Antibody replacements against a class I SAM-dependent methyltransferase

The binder, an antibody Fv, covers a patch of loops, helices and strands on a class I SAM-dependent methyltransferase, a surface rich in aspartates. Every structure and binding effect here is computed rather than measured.

Target sequence: MTDDRERWNEKYSSDDQFELPEDPIPELERRIDTLPDGRALDVATGTGRNAICLATQGYDVEAVDVSDEALERARRWADERDADVEWIRADLTDPDSGFDLEADAYDLITVSFFAALDLLPDLKEALAPGGVLVYEHHLRSSEPVEIGPSSDRHRYRSNDLLRACLDLTILTYEERRCAVNDGTAAVMTLVARNSSGGAQSYPDLSRERT

Starting binder: VH: QVQLQESGPGLVAPSQSLSITCTVSGFSLSSHLVNWVRQPPGKGLEWLGMINGLGGTHYNSALKSRLSISKDNSKSQVFLKMNSLHTDDTARYYCARKEHMAMGYWGQGTTLTVSS VL: DIVLTQSPASLSASVGETVTITCRASGNIGDKLAWYQQKQGKSPQLLVYYASSLADGVPSRFSGSGSGTQYSLKINSLQPDDFGSYYCQHASLRTSTFGGGTKLEIK

Computed backbone of the complex, before any changes:
């Protein structure tokens, strides 16, 4: 908890030299037209690449991060683009943080490259009926990978996220290696829907995969 | 001071094409969604289409074959084009910015009359 | 496509009365319903979004309620400025639709 906040604050403290990503993660961008609309929560938003994308699509976006420095940069970037996002500084893993997730509050929850298994029960309860969770994270790999956390404690094992989400309707689950600018990443993607309460929402007919 | 203002030709003959411009100020088109809505005299509101911050467009399915929405972010302008005009297209045309899954800011509207 | 059925189509009431206008959706729209007021010759003005949230500057005598397929706008203690037309609206990021409208007239 305190380690993660200090680590991320230190990473973002070099504002003049820290390069900020401009684009959302490819998985979100590829799926955006089939995701539910309305209220969105971006968890561990960092510099806000997903949150700003969702806002430009017309979502009502709340974005949460523990790092004051990341949120300051995200807010500046959003202001430059005139994107409306509600930025919330909180440690969601700390029950005393003062930020509580309400049940059925969000139509879309995105989590990108943040280990949130302990938070996952609360995130699932916060999904409105028909709401969708999009979660992408680093995977442990027996082959060398250059991108992502150096420590395996910040990576998931095969099927960890899938098993944690079997009470939702799994729309997509994928584990893959992918090329990024300077190396290889091992990642998993989960897209899952809260189908409780009788709500059924199906994607459009098949989408081509990249 | 979010503002939207429509401008158009006023009077157009049947079978011709319409072009209406929405000029905006106080916000950026690159990050906000704009709707087009029309209202025939004495009738209700009819949604025509929208363009989002990234340039994606969606249209009323009944009118889609005749509509085109585009924008120029640098000029702060959104354009509505409609082909093959009929007298039934006579209406007041509005642009409106999306807010809260609703339309929070509206232009004053511009009247189009389709008549010989 | 969602169809909104608004009732009544017209309504007469006196200043000081309380009125209720209803909007029924052809399918479940959650809370994605808005209400607008339009005075003659003017642009629509947002009153309520997300079924029950008042837009900025809207008097508290207006209230929205409902969920699923059934929604209502209630206006307490009607004022002279409240007479005009009212529309419900459902929007997604890809489509939008309006109800047929309710004309509220002075009795």
């Amino acid at each position: 908890m305190t380690d993660d906040r200090e680590r991320w604050n230190e990473k973002y403290s070099s504002d003049d030299q820290f390069e900020l990503p401009e684009d959302p993660i490819p998985e979100l961008e590829r799926r955006i037209d089939t995701l539910p609309d309305g209220r969105a929560l971006d968890v561990a938003t960092g510099t806000g690449r997903n949150a700003i994308c969702l806002a430009t699509q017309g979502y009502d976006v709340e974005a949460v991060d523990v790092s004051d420095e990341a949120l300051e940069r995200a807010r500046r970037w959003a202001d430059e683009r005139d994107a409306d996002v509600e930025w919330i500084r909180a440690d969601l893993t700390d029950p005393d943080s003062g930020f509580d997730l309400e049940a059925d509050a969000y139509d879309l929850i995105t989590v990108s490259f943040f280990a949130a298994l302990d938070l996952l029960p609360d995130l699932k309860e916060a999904l409105a009926p028909g709401g969708v969770l999009v979660y992408e994270h680093h995977l442990r790999s027996s082959e060398p990978v250059e991108i992502g956390p150096s420590s395996d404690r910040h990576r998931y094992r095969s099927n960890d996220l899938l098993r944690a989400c079997l009470d939702l309707t799994i729309l997509t689950y994928e584990e893959r290696r992918c090329a990024v600018n300077d190396g290889t990443a091992a990642v998993m993607t989960l897209v899952a829907r809260n189908s409780s309460g009788g709500a059924q929402s199906y994607p459009d007919l098949s989408r081509e995969r990249t | 001071q979010v503002q939207l203002q429509e401008s158009g030709p006023g009077l157009v003959a049947p079978s011709q094409s319409l072009s209406i411009t929405c000029t905006v100020s106080g916000f950026s088109l690159s990050s906000h969604l704009v709707n087009w809505v029309r209202q025939p005299p004495g009738k209700g509101l009819e949604w025509l289409g929208m363009i989002n911050g990234l340039g994606g467009t969606h249209y009323n399915s009944a009118l889609k074959s005749r509509l085109s929405i585009s924008k120029d972010n640098s000029k702060s302008q959104v354009f509505l084009k409609m082909n093959s005009l009929h007298t039934d297209d006579t209406a007041r045309y509005y642009c409106a910015r999306k807010e809260h899954m609703a339309m929070g800011y509206w232009g004053q509207g511009t009247t189009l009359t389709v008549s010989s | 496509d969602i169809v909104l059925t608004q009732s009544p189509a017209s309504l007469s009431a006196s200043v000081g009365e309380t009125v209720t206008i209803t909007c029924r959706a052809s399918g479940n729209i959650g809370d994605k319903l808005a209400w607008y007021q339009q005075k003659q010759g003017k642009s629509p003005q947002l009153l309520v979004y997300y079924a029950s949230s008042l837009a900025d500057g809207v008097p508290s005598r207006f209230s929205g309620s409902g969920s699923g397929t059934q929604y209502s706008l209630k206006i307490n203690s009607l004022q002279p400025d409240d007479f005009g037309s009212y529309y419900c609206q459902h929007a997604s990021l890809r489509t939008s639709t309006f109800g047929g409208g309710t004309k509220l007239e002075i009795k």

Numbering runs sequentially along each chain. Binder residues are marked VH or VL, and all others are the target's. Each candidate is built from, and compared with, the parent sequence, the best design so far.

Candidate 1. With VL tyrosine 50 to phenylalanine, does the binder hold the target more firmly? Prediction: yes, more firmly. This CDR-L2 ring still rests against Arg39 and Asp60 but loses its hydrogen bond to Asp60. VH His100 now bonds to that aspartate, so the hydroxyl seems dispensable. VL Ser92 also gains a bond to Asp37, and VL Lys32 meets Gly38. The replacement is kept.

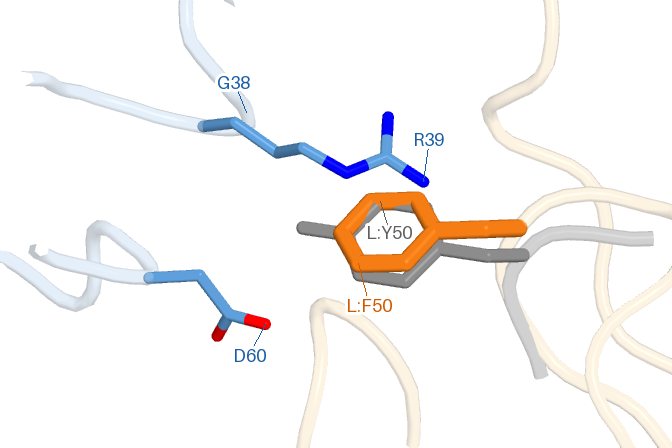
VL tyrosine 50 to phenylalanine beside Gly38, Arg39 and Asp60, with the old side chain gray, the new one orange and target residues blue. Dashes in these pictures mark polar contacts in a single prediction; the description keeps to bonds found in a majority of the models.

Candidate 2. Does VH serine 31 to leucine make a stronger binder or a weaker one? Prediction: a much weaker one. In CDR-H1, the serine hydrogen-bonds to the Arg81 backbone and touches Ala83. Leucine has no hydroxyl for that bond, which may matter in this parent, but the complex cannot be modelled reliably enough to tell.

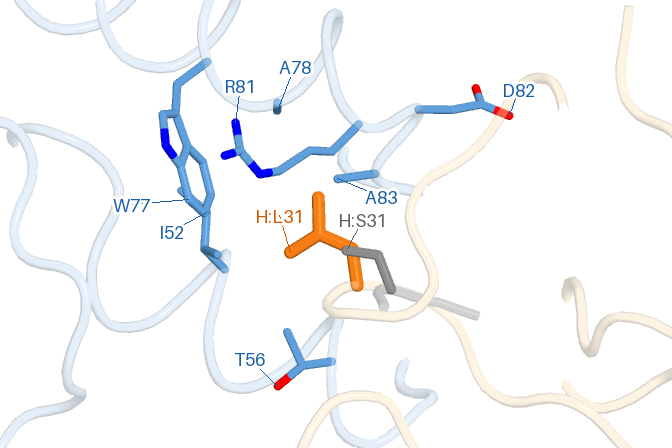
VH serine 31 to leucine near Arg81, Asp82 and Ala83.

Candidate 3. Does VH serine 31 to tyrosine, with VL aspartate 31 to tryptophan, impair binding? Prediction: yes, severely. Large rings displace both the serine that bonds to Arg81 and the CDR-L1 aspartate that forms a salt bridge with Arg39. No dependable placement emerges, and this pair alone cannot show which is responsible.

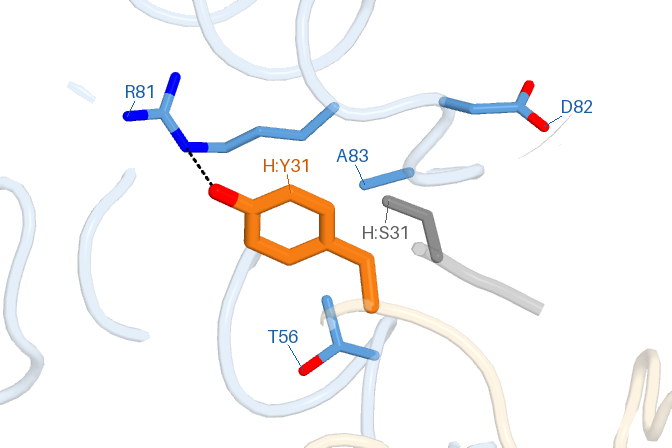
VH serine 31 to tyrosine near Thr56, Arg81, Asp82 and Ala83.

Candidate 4. If VL lysine 32 to serine goes in, is the complex more or less stable? Prediction: far less stable. The CDR-L1 lysine lies against Gly38 and forms a salt bridge with Asp107. The variant's position is uncertain, but short, neutral serine probably cannot stand in for that long, charged arm.

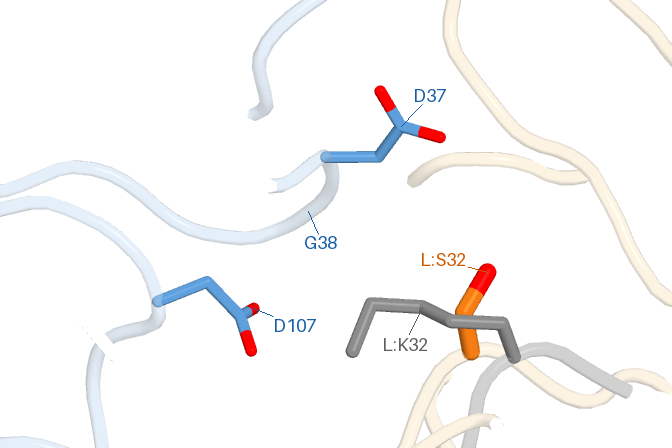
VL lysine 32 to serine near Asp37, Gly38 and Asp107.

Candidate 5. With VH leucine 33 to arginine and VL serine 92 to asparagine, is the hold firmer? Prediction: no, far looser. The CDR-H1 leucine only grazes Gln57, while the CDR-L3 serine hydrogen-bonds to Asp37. Arginine's bulk or asparagine's different reach could be at fault; the model is too unsure to say.

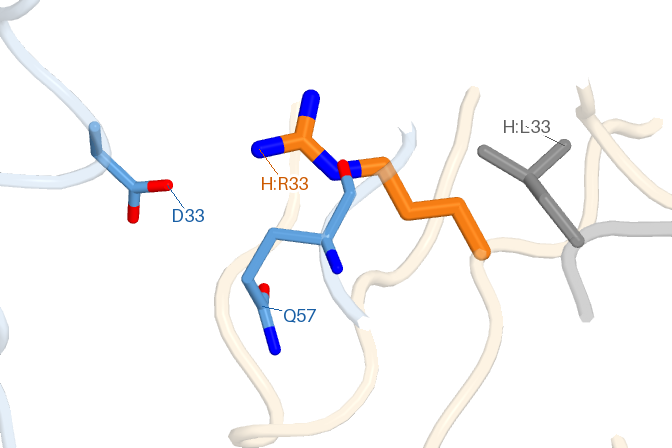
VH leucine 33 to arginine near the target's Asp33 and Gln57.

Candidate 6. Is the binder stronger or weaker with VH phenylalanine 27 to valine? Prediction: neither; it binds about equally. The CDR-H1 ring hardly reaches Asp82, whereas valine settles against it, and VH His32 gains a bond to that residue's backbone. These contacts bring no clear benefit, so the parent sequence stays.

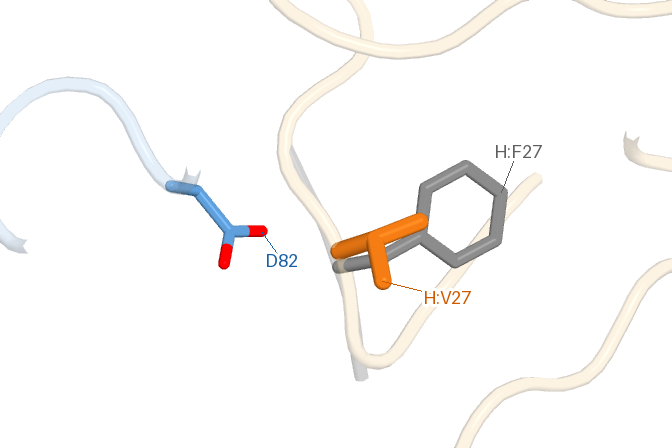
VH phenylalanine 27 to valine beside Asp82.

Candidate 7. Does VH methionine 101 to histidine impair binding? Prediction: yes, heavily. The CDR-H3 methionine lies across Asp37 and Gly38. A polar ring may suit this shallow surface less than a nonpolar chain does, though no trustworthy arrangement is found to confirm it.

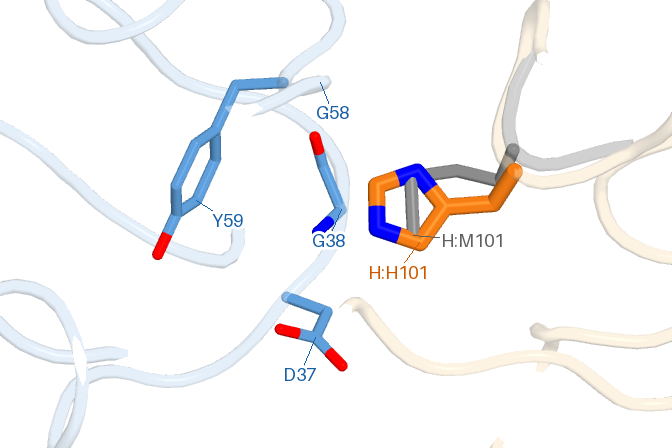
VH methionine 101 to histidine near Asp37, Gly38, Gly58 and Tyr59.

Candidate 8. Does VH serine 31 to tyrosine, on its own, leave the complex more or less stable? Prediction: much less stable. Again the binder cannot be placed with confidence. Tyrosine's hydroxyl is probably too far out to copy serine's bond to Arg81. This replacement suffices to explain candidate 3, leaving the tryptophan's effect unknown.

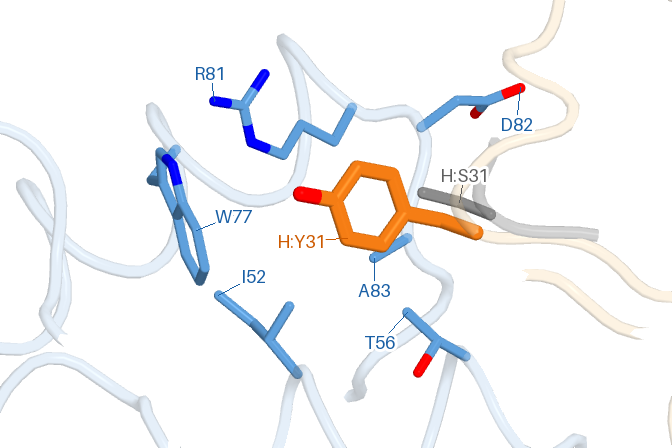
VH serine 31 to tyrosine near Trp77, Arg81, Asp82 and Ala83.

Candidate 9. Do VH phenylalanine 27 to histidine and VH leucine 33 to isoleucine give a firmer hold? Prediction: no, a much looser one. The original residues merely brush Asp82 and Gln57, respectively, so their contacts do not explain the result. The variant's structure is doubtful, and a disturbed CDR-H1 shape is only a guess.

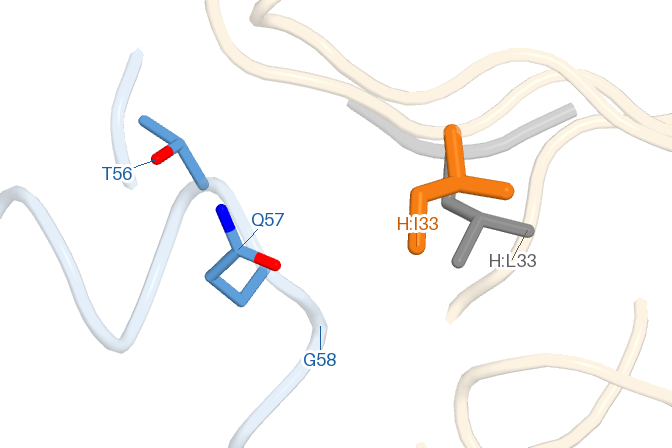
VH leucine 33 to isoleucine near Thr56, Gln57 and Gly58.

Candidate 10. Does VH histidine 100 to asparagine strengthen or weaken the binder? Prediction: it weakens it greatly. This CDR-H3 histidine supplies the hydrogen bond to Asp60 that appears in candidate 1. Asparagine can also donate a bond but may fall short here; the model settles on no clear fit.

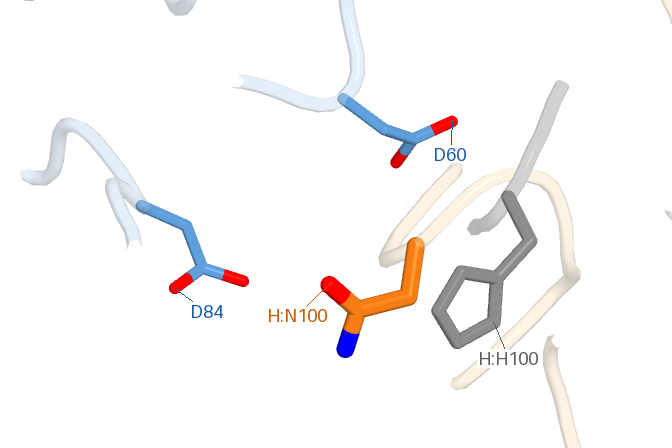
VH histidine 100 to asparagine near Asp60 and Asp84.

Candidate 11. Does VL serine 92 to asparagine, with VL arginine 94 to lysine, impair binding? Prediction: yes, sharply. Both CDR-L3 residues engage Asp37, serine by a hydrogen bond and arginine by a salt bridge. The arginine also touches Asp33 and bonds to the Ile32 backbone. Lysine keeps the charge but lacks arginine's broad bonding tip. With no reliable complex, neither replacement can be singled out.

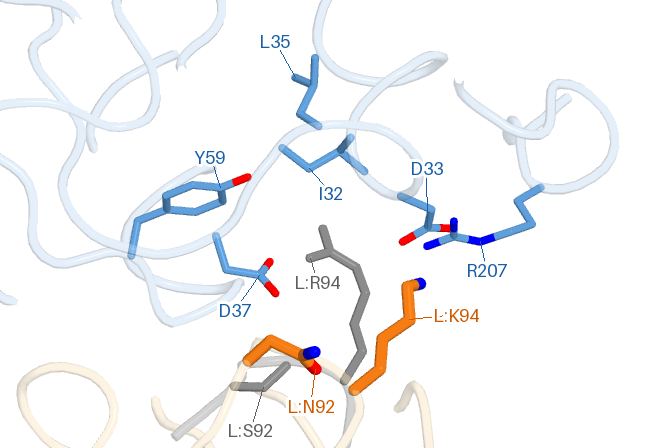
VL arginine 94 to lysine and VL serine 92 to asparagine near Ile32, Asp33, Leu35, Asp37 and Tyr59.

Candidate 12. Is the complex more or less stable with VH histidine 32 to tyrosine? Prediction: far less stable. The CDR-H1 histidine leans on Asp82 and hydrogen-bonds to Asp84. Longer tyrosine may not fit between these aspartates, although its actual placement is unresolved.

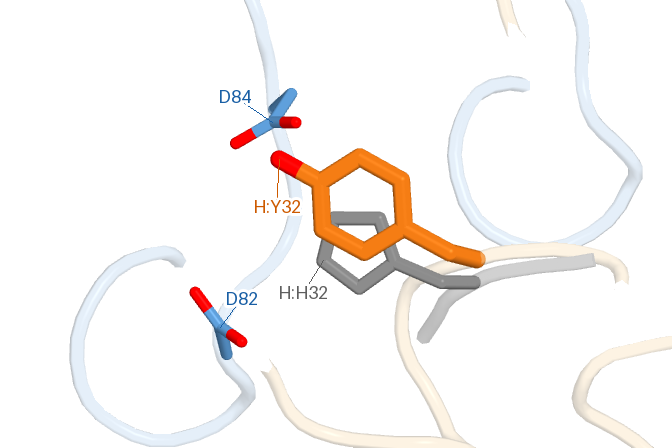
VH histidine 32 to tyrosine, laid onto the parent's structure beside Asp82 and Asp84.

Candidate 13. With VL leucine 93 to isoleucine, does the binder grip more firmly? Prediction: yes, more firmly. Either CDR-L3 residue bonds to Asp37 through its backbone and nestles against Asp37, Gly58 and Tyr59. The unchanged contacts do not explain the gain; branching nearer the backbone may steady the loop. The replacement joins the parent sequence.

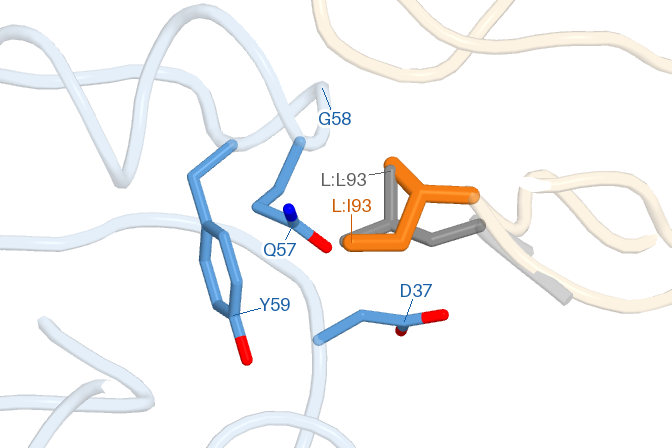
VL leucine 93 to isoleucine beside Asp37, Gln57, Gly58 and Tyr59.

Candidate 14. Does VH serine 28 to lysine yield a stronger or a weaker binder? Prediction: a stronger one. This CDR-H1 position keeps its backbone bond and close contact with Asp82, while lysine reaches on to bond with the Glu80 backbone. VH His32 trades packing on Asp82 for a hydrogen bond. A positive charge plausibly suits this acidic stretch, and the lysine carries forward.

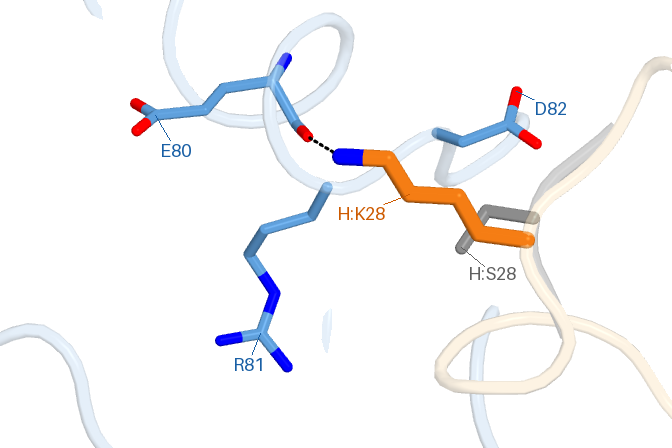
VH serine 28 to lysine beside Glu80, Arg81 and Asp82.

Candidate 15. In the current parent sequence, does VH serine 31 to leucine impair binding? Prediction: no, binding stays about the same. Leucine gives up the bond to Arg81 but spreads over Arg81, Asp82 and Ala83. VL Lys32 gains contact with Gly38, while VH Arg97 loses its salt bridge to Asp84. Compared with candidate 2, the intervening replacements seem to make this one tolerable. The serine stays.

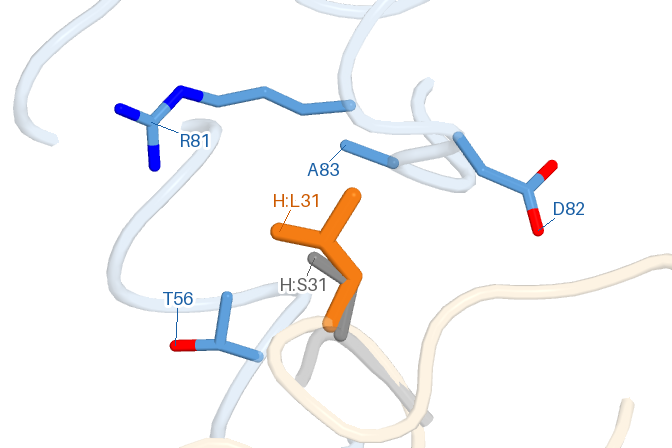
VH serine 31 to leucine beside Thr56, Arg81, Asp82 and Ala83.

Candidate 16. With VH lysine 98 to leucine and VH methionine 101 to isoleucine, is the complex more or less stable? Prediction: more stable. In CDR-H3, leucine still covers Gly58 but lacks lysine's bond to its backbone. Isoleucine keeps methionine's contact with Gly38 and loses that with Asp37. Compact nonpolar groups may sit well over these glycines, though neither replacement can take the credit alone. Both are kept.

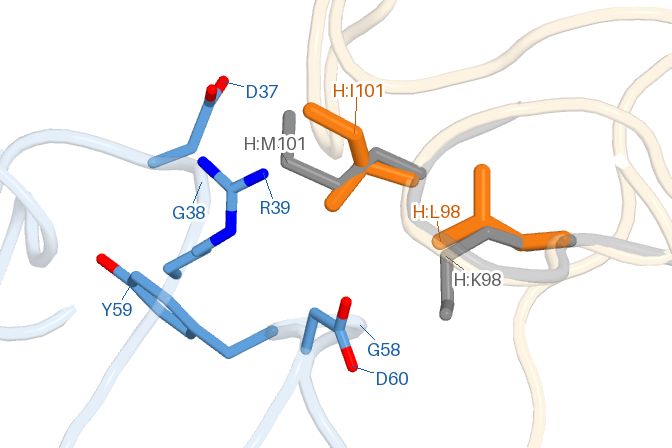
VH lysine 98 to leucine and VH methionine 101 to isoleucine near Asp37, Gly38, Gly58 and Tyr59.

Candidate 16 is the best design overall, predicted to bind far better than the start. It carries VH Lys28, Leu98 and Ile101, and VL Phe50 and Ile93.

Final binder: VH: QVQLQESGPGLVAPSQSLSITCTVSGFKLSSHLVNWVRQPPGKGLEWLGMINGLGGTHYNSALKSRLSISKDNSKSQVFLKMNSLHTDDTARYYCARLEHIAMGYWGQGTTLTVSS VL: DIVLTQSPASLSASVGETVTITCRASGNIGDKLAWYQQKQGKSPQLLVYFASSLADGVPSRFSGSGSGTQYSLKINSLQPDDFGSYYCQHASIRTSTFGGGTKLEIK

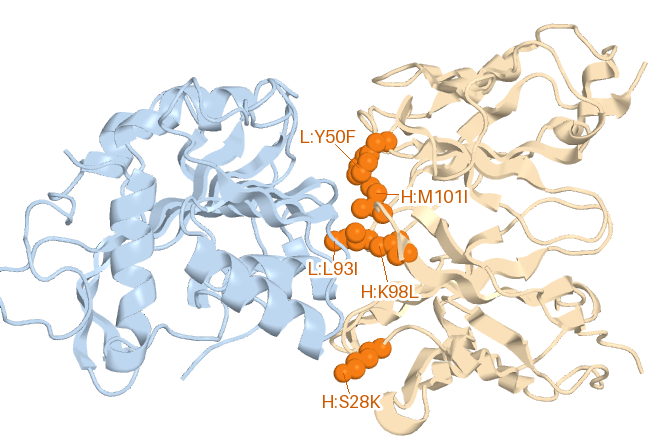
The whole final complex, with the target pale blue, the binder pale orange and side chains that differ from the start as orange spheres.

What does this target want from a binder? The predictions favor nonpolar side chains over its glycines: VL Ile93 and VH Leu98 on Gly58, and VH Ile101 and VL Phe50 on Gly38. Around them, they favor positive charges and hydrogen-bond donors facing acidic residues: VL Lys32 at Asp107, VH His100 at Asp60, and VH Lys28 and His32 at Asp82. The final model also pairs VH Arg97 with Asp84, VL Asp31 with Arg39 and VL Ser92 with Asp37, and sets VL Arg94 against Asp33, though none of these is varied alone.

The predictions argue against serine at VL 32, asparagine at VH 100, histidine at VH 101 and tyrosine at VH 31 or 32. Serine is the safer choice at VH 31, where tolerance of leucine depends on the rest of the binder.